Antibody Fv variants against the cytochrome c oxidase copper chaperone

The target is the cytochrome c oxidase copper chaperone: MVEAEAPIAGVSNEISTKPAVDEQGNPLKPCCACPETRKLRDDCVLFNGEENCQTYIEAHRACLTSYGFIV

The starting Fv, with VH and VL each numbered sequentially: VH: EVQLVQSGAEVKKPGESLKISCKGSGYTFTSFWIGWVRQMPGKGLEWMGIIDPKYSGIRYSPSFQGQVTISADKSITTAYLQWSSLKASDTAMYYCARIPSLTARGEEMLWGQGTLVTVSS VL: DIVMTQTPLSSPVTLGQPASISCRSSQSLDDDDDNSALSWLQQRPGQPPRLLIYEASSRASGVPDRFSGSGAGTDFTLKISRVEAEDVGVYYCMQDLLAPGTFGGGTKVEIK

Modelled complex:
Amino acid sequence: MVEAEAPIAGVSNEISTKPAVDEQGNPLKPCCACPETRKLRDDCVLFNGEENCQTYIEAHRACLTSYGFIV
Amino acid sequence: EVQLVQSGAEVKKPGESLKISCKGSGYTFTSFWIGWVRQMPGKGLEWMGIIDPKYSGIRYSPSFQGQVTISADKSITTAYLQWSSLKASDTAMYYCARIPSLTARGEEMLWGQGTLVTVSS
Amino acid sequence: DIVMTQTPLSSPVTLGQPASISCRSSQSLDDDDDNSALSWLQQRPGQPPRLLIYEASSRASGVPDRFSGSGAGTDFTLKISRVEAEDVGVYYCMQDLLAPGTFGGGTKVEIK
Repeated sequence: MVEAEAPIAGVSNEISTKPAVDEQGNPLKPCCACPETRKLRDDCVLFNGEENCQTYIEAHRACLTSYGFIV
Repeated sequence: EVQLVQSGAEVKKPGESLKISCKGSGYTFTSFWIGWVRQMPGKGLEWMGIIDPKYSGIRYSPSFQGQVTISADKSITTAYLQWSSLKASDTAMYYCARIPSLTARGEEMLWGQGTLVTVSS
Repeated sequence: DIVMTQTPLSSPVTLGQPASISCRSSQSLDDDDDNSALSWLQQRPGQPPRLLIYEASSRASGVPDRFSGSGAGTDFTLKISRVEAEDVGVYYCMQDLLAPGTFGGGTKVEIK
């Protein structure tokens, strides 16, 4: 059996997604979901340029992916 | 040239293991999800699952969860689909596809040429 | 999972005449106010699928303008204005809003 060496390789990397709905049960859209990470990304890109905002871009992408969106 | 090239056709017996590959070239491999699609003889297309090669995030279709393993090796820009124990019902054509981005318009889906897997005694 | 329902199952068409294929989703595919995560694919006999339309109405590279997509929300249509012999094959709608995605059941277009 392979030890837990880098079990990142597929064993524990399955994404558990939450329902793509708001608190009222209405469908979320990728354009509008994850408003906190969206604002942080948009603010960074506005003031620093996209190439300097990878941490924020990736955080927003991770939030969208947590809902199952393909981004 | 942007392309997905799959490994060759396979003829297997029930109970054997198999790992087929999909090599992406001509684009930034980690910028796109790669998915696997099954087409049973005479049937339609069905997603088996997709993988984000950058973070190794995997999402399986419910009917394929636990039936196959999807993986990727970004150092050689290759995605994989594997079975630990094939069944005759796994006889099908298998495609890989590069998934279009929801937020990046103009980036198009690409399809591999297909890998025919035949499982029979 | 988002269910995709495609009609008709078979569309025999006289050469040069139009064809129309319908696709309905069990929930909205809108990803913003102007766009939907809906694609149309063509699979010619013996070939892998090929992208025709993405975001409901945008033609992919190299796709003739006789192919057009329309619709939003849950109702989508692919039209071929004048069917040519090379258009024979199976057409699929596909949602790519929620992973891993879902195909419609397919529509076989053939020349009668």

All structures and binding changes here come from computer prediction, and none is measured.

Q: VH Leu102, in CDR-H3, rests against target Pro30, Phe69, Ile70 and Val71. If we make VH Leu102Phe, do we lose predicted affinity?

A: No, predicted affinity is kept. The ring contacts target Pro30 and Cys31, and the backbone hydrogen-bonds to target Ile70, apparently an even trade. The parent sequence changes only when a variant improves on it, so leucine stays.

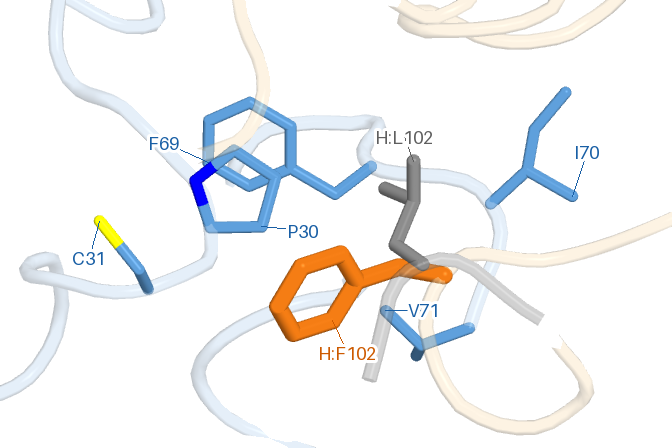
VH Leu102Phe, old side chain gray and new orange, with target Pro30, Cys31, Phe69, Ile70 and Val71 in blue. Throughout, dashed lines are the polar contacts of just the one model drawn; the text follows the consensus of the predictions, so the two can differ.

Q: Next door, VH Thr103 only grazes target Val71. Is VH Thr103Met a predicted gain, loss or wash?

A: A wash. Methionine makes fuller contact with that valine, but extra packing from this position seems to add little.

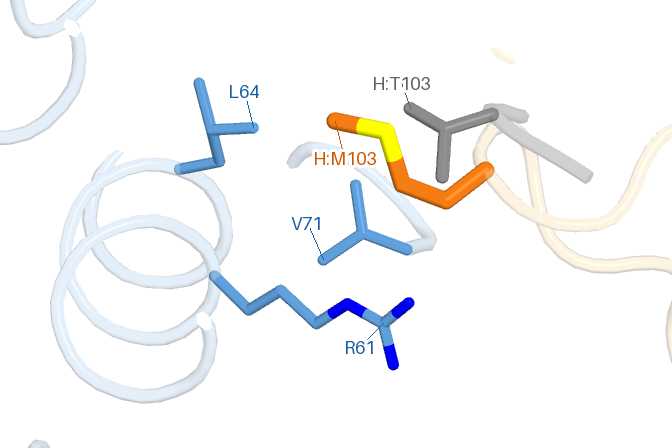
VH Thr103Met with target Arg61, Leu64 and Val71.

Q: VH Gly57, in CDR-H2, lightly brushes target Asn13 and Ile15. With VH Gly57Asn, is the modelled complex more or less stable?

A: About equally stable in the model. Asparagine skims the same residues and target Thr65, probably too lightly to matter.

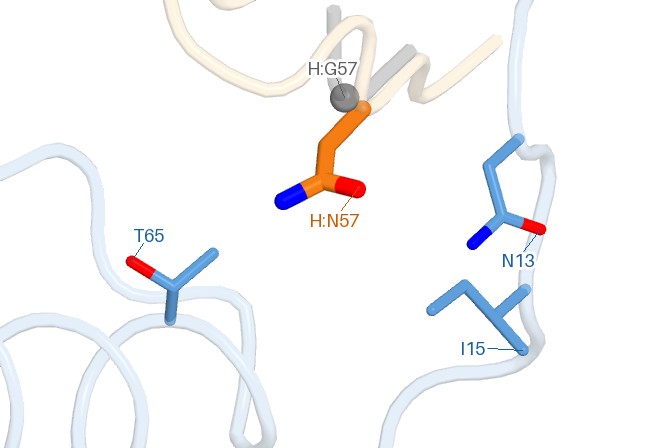
VH Gly57Asn with target Asn13, Ile15 and Thr65.

Q: VL Ala99, in CDR-L3, touches target Ile70 and shares a backbone hydrogen bond with target Gly68. True or false: VL Ala99Val costs some predicted binding.

A: False; predicted binding is retained. Valine keeps both interactions and also leans on target Gly68, perhaps offsetting a lost contact between VH Ile99 and target Ile70.

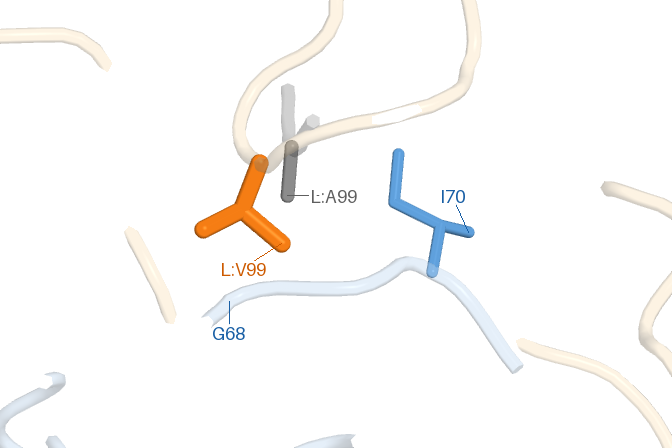
VL Ala99Val with target Gly68 and Ile70.

Q: VH Thr103 just reaches target Val71, and VL Asp32, in CDR-L1, lies against target Cys31. Is the variant with VH Thr103Leu and VL Asp32Lys predicted to bind more poorly than the parent sequence?

A: Yes, it is a poorer predicted binder. It has no reliable modelled placement, so contacts cannot explain the loss, and neither substitution can be blamed alone.

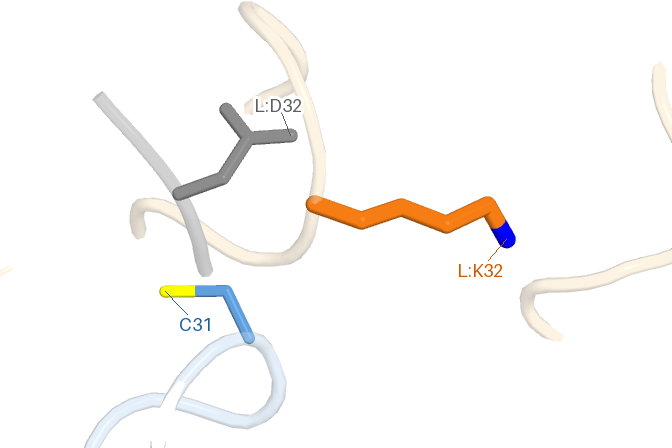
VL Asp32Lys with target Cys31.

Q: VH Tyr55, in CDR-H2, lies against helical target residues Glu58 and Arg61 and hydrogen-bonds to the glutamate. If we make VH Tyr55Glu, do we lose predicted affinity?

A: No, predicted affinity holds. The new side chain finds no lasting partner, while VL Gln27 picks up target Pro27. The tyrosine's contacts appear dispensable.

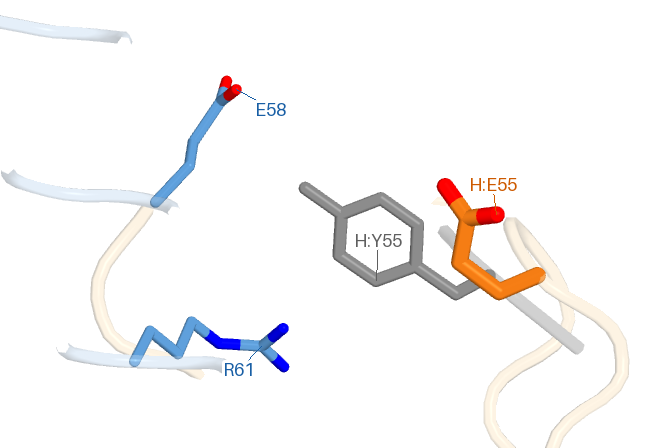
VH Tyr55Glu with target Glu58 and Arg61.

Q: VL Leu98, in CDR-L3, covers target loop residues Gly68 and Phe69. A quick check on VL Leu98Met: predicted gain, loss or wash?

A: A wash. Methionine keeps both contacts and adds target Ala20, so one long, nonpolar side chain seems able to replace another.

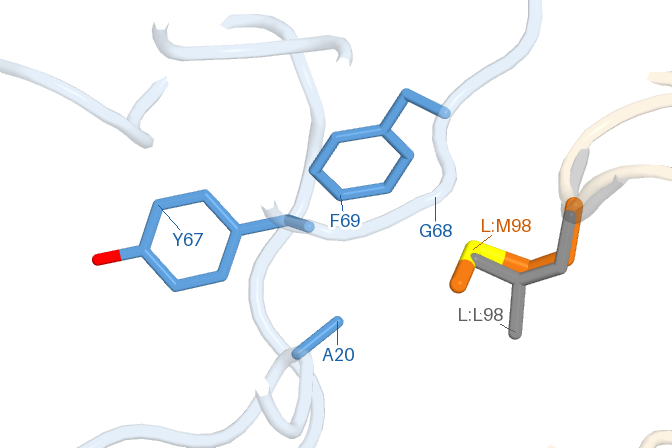
VL Leu98Met with target Ala20, Gly68 and Phe69.

Q: VH Ile58, in CDR-H2, forms backbone hydrogen bonds with target Asn13 and Ile15. Does VH Ile58Arg make the modelled complex more or less stable?

A: Its computed stability is about the same. Arginine keeps the bond to target Ile15 and rests against target Asn13. A position that works through its backbone probably cares little about its side chain.

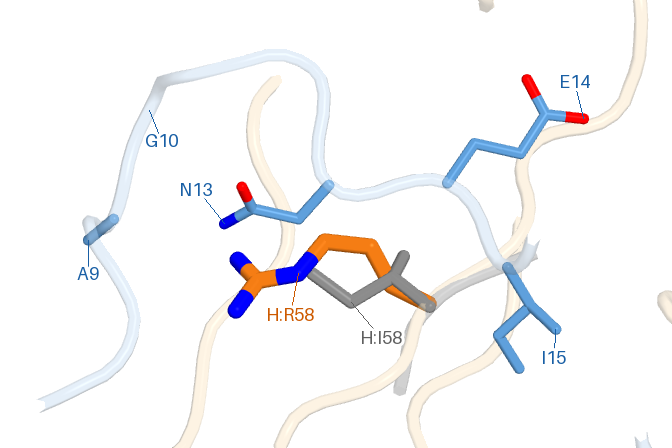
VH Ile58Arg with target Asn13, Glu14 and Ile15.

Q: VH Asp52, in CDR-H2, forms a salt bridge with target Arg61, while VL Pro100, in CDR-L3, has no consistent target contact. True or false: VH Asp52Asn with VL Pro100Ser costs some predicted binding.

A: True, predicted binding is lost, and the complex's arrangement becomes uncertain. Asparagine lacks the charge for a salt bridge, and serine may loosen a loop that proline stiffens. Either or both could be responsible.

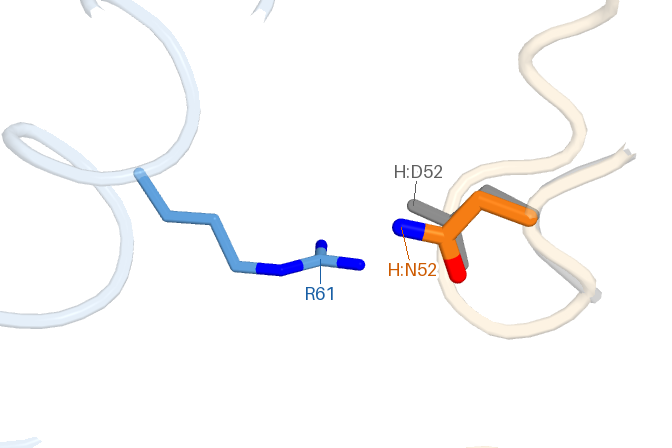
VH Asp52Asn, overlaid on the parent's pose, with target Arg61.

Q: VL Leu98 still sits against target Gly68 and Phe69. Is the VL Leu98Val variant expected to be a poorer binder than the parent sequence?

A: Yes, it is predicted to be poorer, with no dependable structure to inspect. Since methionine is tolerated, valine may be too short, or its branching near the backbone may disturb the loop.

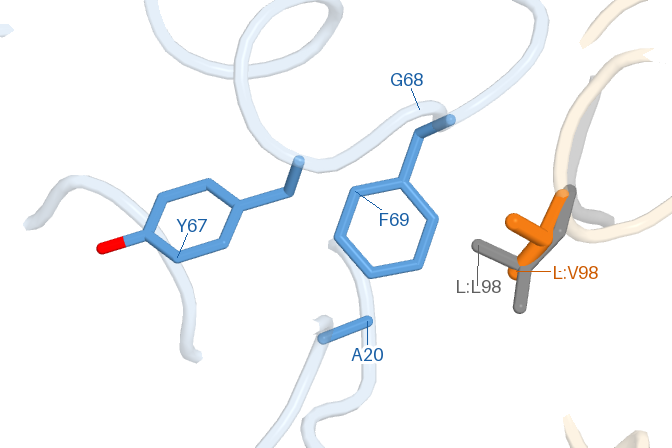
VL Leu98Val with target Ala20, Gly68 and Phe69.

Q: VH Ser101, in CDR-H3, makes no sustained contact with the target. If we make VH Ser101Pro, do we lose predicted affinity?

A: No, we gain predicted affinity, and the substitution enters the parent sequence. Proline meets target Val71, although VH Ile99 leaves target Ile70. The nonpolar ring likely suits the valine and may also steady the binder's loop.

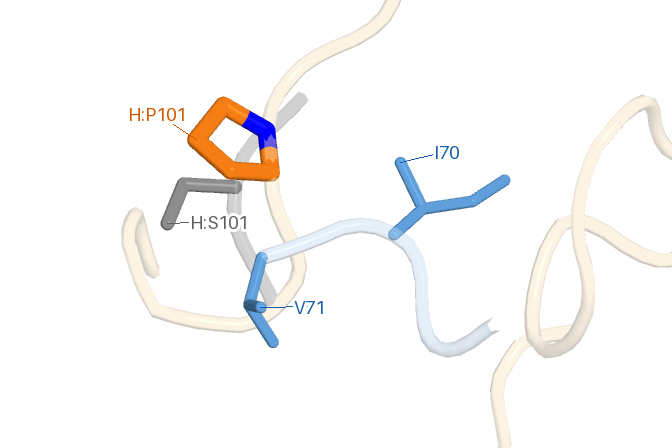
VH Ser101Pro with target Ile70 and Val71.

Q: VH Trp33, in CDR-H1, now presses on target Ile70 and hydrogen-bonds to the backbone of target Val71. Is VH Trp33Val a computed gain, loss or wash?

A: A wash. Valine keeps only the contact with target Ile70. VH Ile50 loses that residue, VH Leu102 loses packing against it and target Val71, and VH Ser56 gains a hydrogen bond to target Asn13. The contacts do not readily explain why this costs so little.

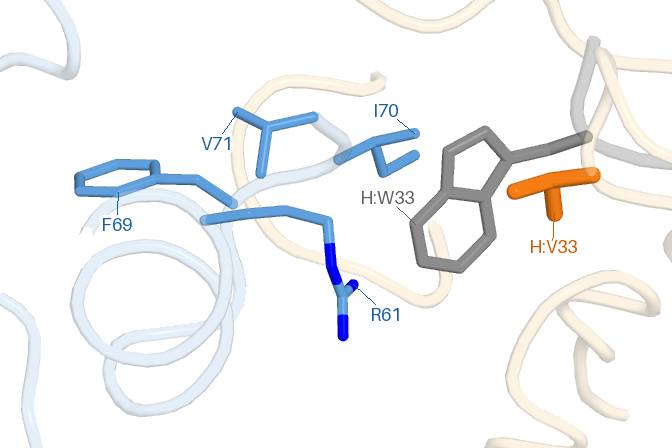
VH Trp33Val with target Arg61, Phe69, Ile70 and Val71.

Q: VH Tyr55 lies along target Glu58 and Arg61, while VL Ala99 bonds to target Gly68 and touches target Ile70. With VH Tyr55Gln and VL Ala99Phe, is the modelled complex more or less stable?

A: Less stable in the model. Glutamine hydrogen-bonds to target Glu58. Phenylalanine keeps the backbone bond but loses target Ile70, as does VH Ile50. VH Leu102 leaves target Pro30, and VL Asp31 loses its backbone bond to target Cys31. Crowding by the large ring is plausible, though neither substitution is tested alone.

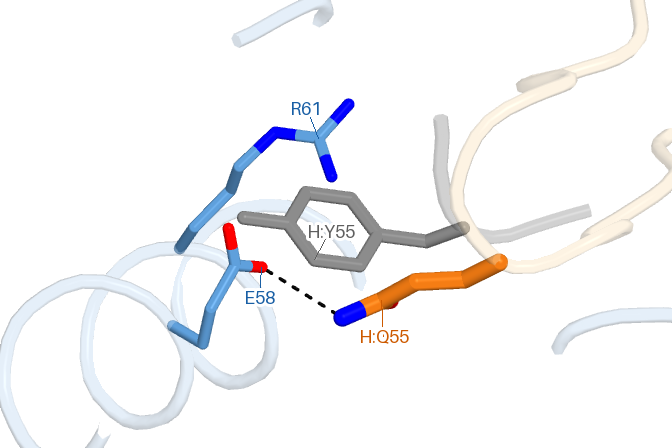
VH Tyr55Gln with target Glu58 and Arg61.

Q: In the current parent sequence, VH Gly57 has no regular target partner. True or false: VH Gly57Asp costs some predicted binding.

A: False; predicted binding improves, and the substitution is carried forward. Aspartate forms a salt bridge with target Arg61, and VH Arg59 meets target Thr65, while VH Tyr60 and VH Gln65 release target Glu14. The charge may give a foothold on the helix that asparagine lacks.

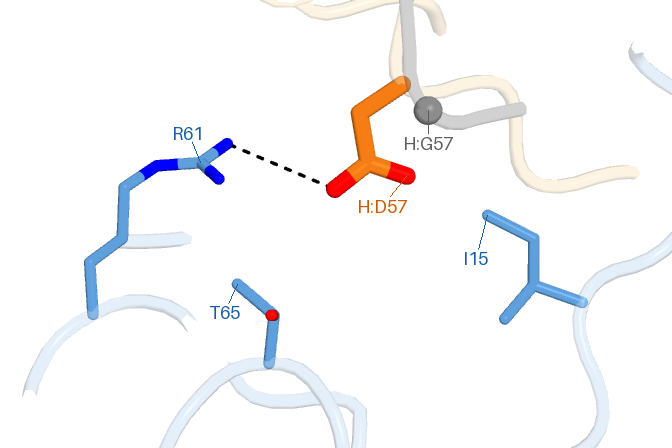
VH Gly57Asp with target Ile15, Arg61 and Thr65.

Q: VL Asp32 contacts target Cys31, and VL Asp96, in CDR-L3, skims target Ile70. Is the variant with VL Asp32Ser and VL Asp96Ser a poorer predicted binder than the parent sequence?

A: No, it is a better predicted binder, and both substitutions are kept. The serines touch the same residues as before, so contacts do not explain the gain. Removing charge near nonpolar target residues may help, but each substitution's share is unknown.

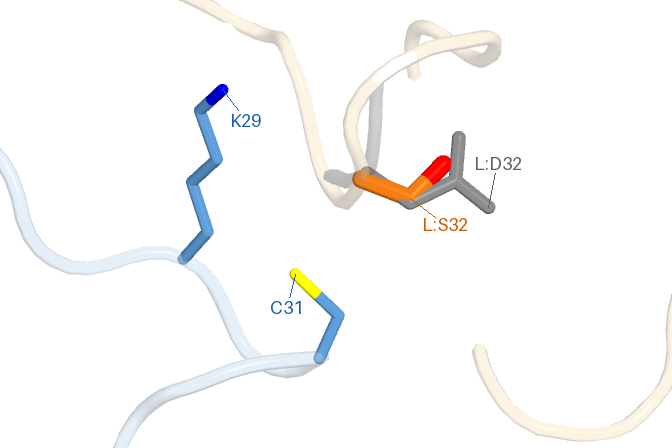
VL Asp32Ser with target Lys29 and Cys31.

Q: VL Ser32 touches target Cys31. VL Leu97, in CDR-L3, nestles against target Pro30 and Phe69 and shares a backbone hydrogen bond with target Ile70. If we make VL Ser32Lys and VL Leu97Ser, do we lose predicted affinity?

A: Yes, predicted affinity falls sharply, and no trustworthy binding geometry emerges. Serine probably cannot replace leucine's nonpolar bridge between two target loops, and lysine may be repelled by nearby target Lys29. The two effects cannot be separated.

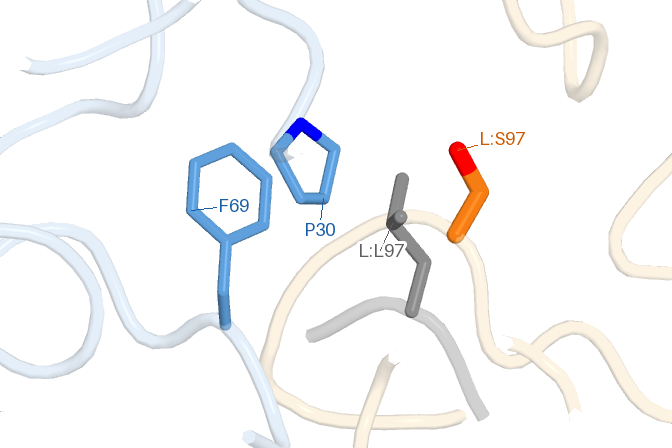
VL Leu97Ser, overlaid on the parent's pose, with target Pro30 and Phe69.

Q: VH Asp57 pairs its charge with target Arg61. A quick check on VH Asp57Leu: predicted gain, loss or wash?

A: A wash, so aspartate stays. Leucine settles against target Thr65. VH Tyr55, VH Arg59 and VH Gln65 gain interactions with target Glu58, Thr17 and Glu14 respectively, while VH Leu102 loses target Phe69. These new contacts apparently stand in for the salt bridge.

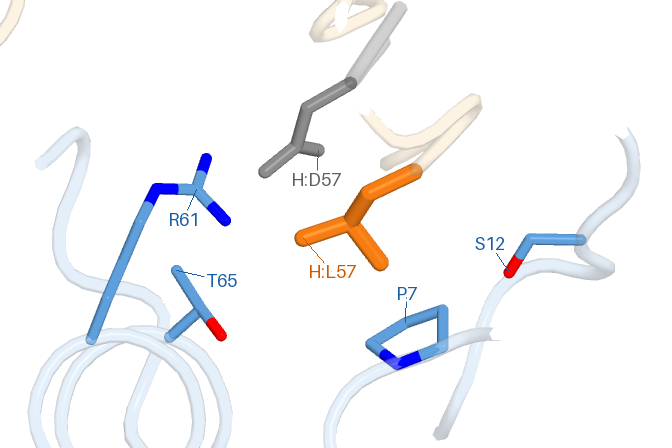
VH Asp57Leu with target Arg61 and Thr65.

The best design carries VH Gly57Asp, VH Ser101Pro, VL Asp32Ser and VL Asp96Ser, and is predicted to bind far better than the start, with a confidently modelled interface: VH: EVQLVQSGAEVKKPGESLKISCKGSGYTFTSFWIGWVRQMPGKGLEWMGIIDPKYSDIRYSPSFQGQVTISADKSITTAYLQWSSLKASDTAMYYCARIPPLTARGEEMLWGQGTLVTVSS VL: DIVMTQTPLSSPVTLGQPASISCRSSQSLDDSDDNSALSWLQQRPGQPPRLLIYEASSRASGVPDRFSGSGAGTDFTLKISRVEAEDVGVYYCMQSLLAPGTFGGGTKVEIK

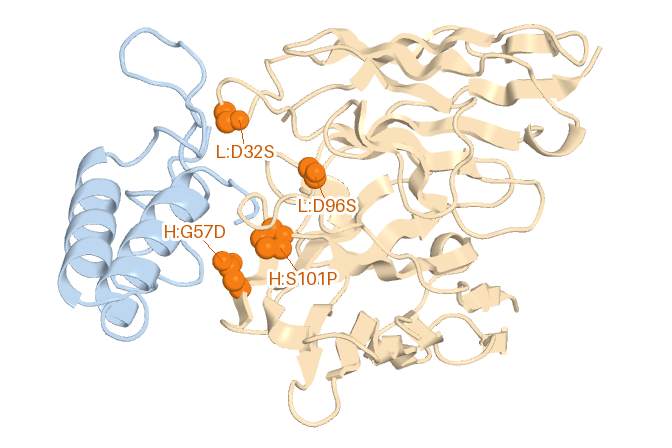
The final complex, target pale blue and binder pale orange, with side chains that differ from the start as orange spheres.

The predictions favor a nonpolar surface around target Pro30 and the target's tail from Gly68 to Val71, secured by backbone hydrogen bonds. VL supplies leucine at 97, leucine or methionine at 98, and a small alanine or valine at 99. VH supplies proline at 101, leucine or phenylalanine at 102, and tryptophan or valine at 33.

At the target helix, the favored design pairs VH Asp52 with target Arg61, and VH position 57 does equally well with aspartate reaching that arginine or leucine reaching target Thr65. Serines at VL 32 and 96 are jointly preferred to aspartates. VH positions 55, 58 and 103 each tolerate a quite different side chain.

The predictions argue against valine at VL 98. They also counsel caution with substitutions seen only in unfavorable pairs, chiefly serine at VL 97, lysine at VL 32, phenylalanine at VL 99, and removal of the VH Asp52 charge or the VL Pro100 ring.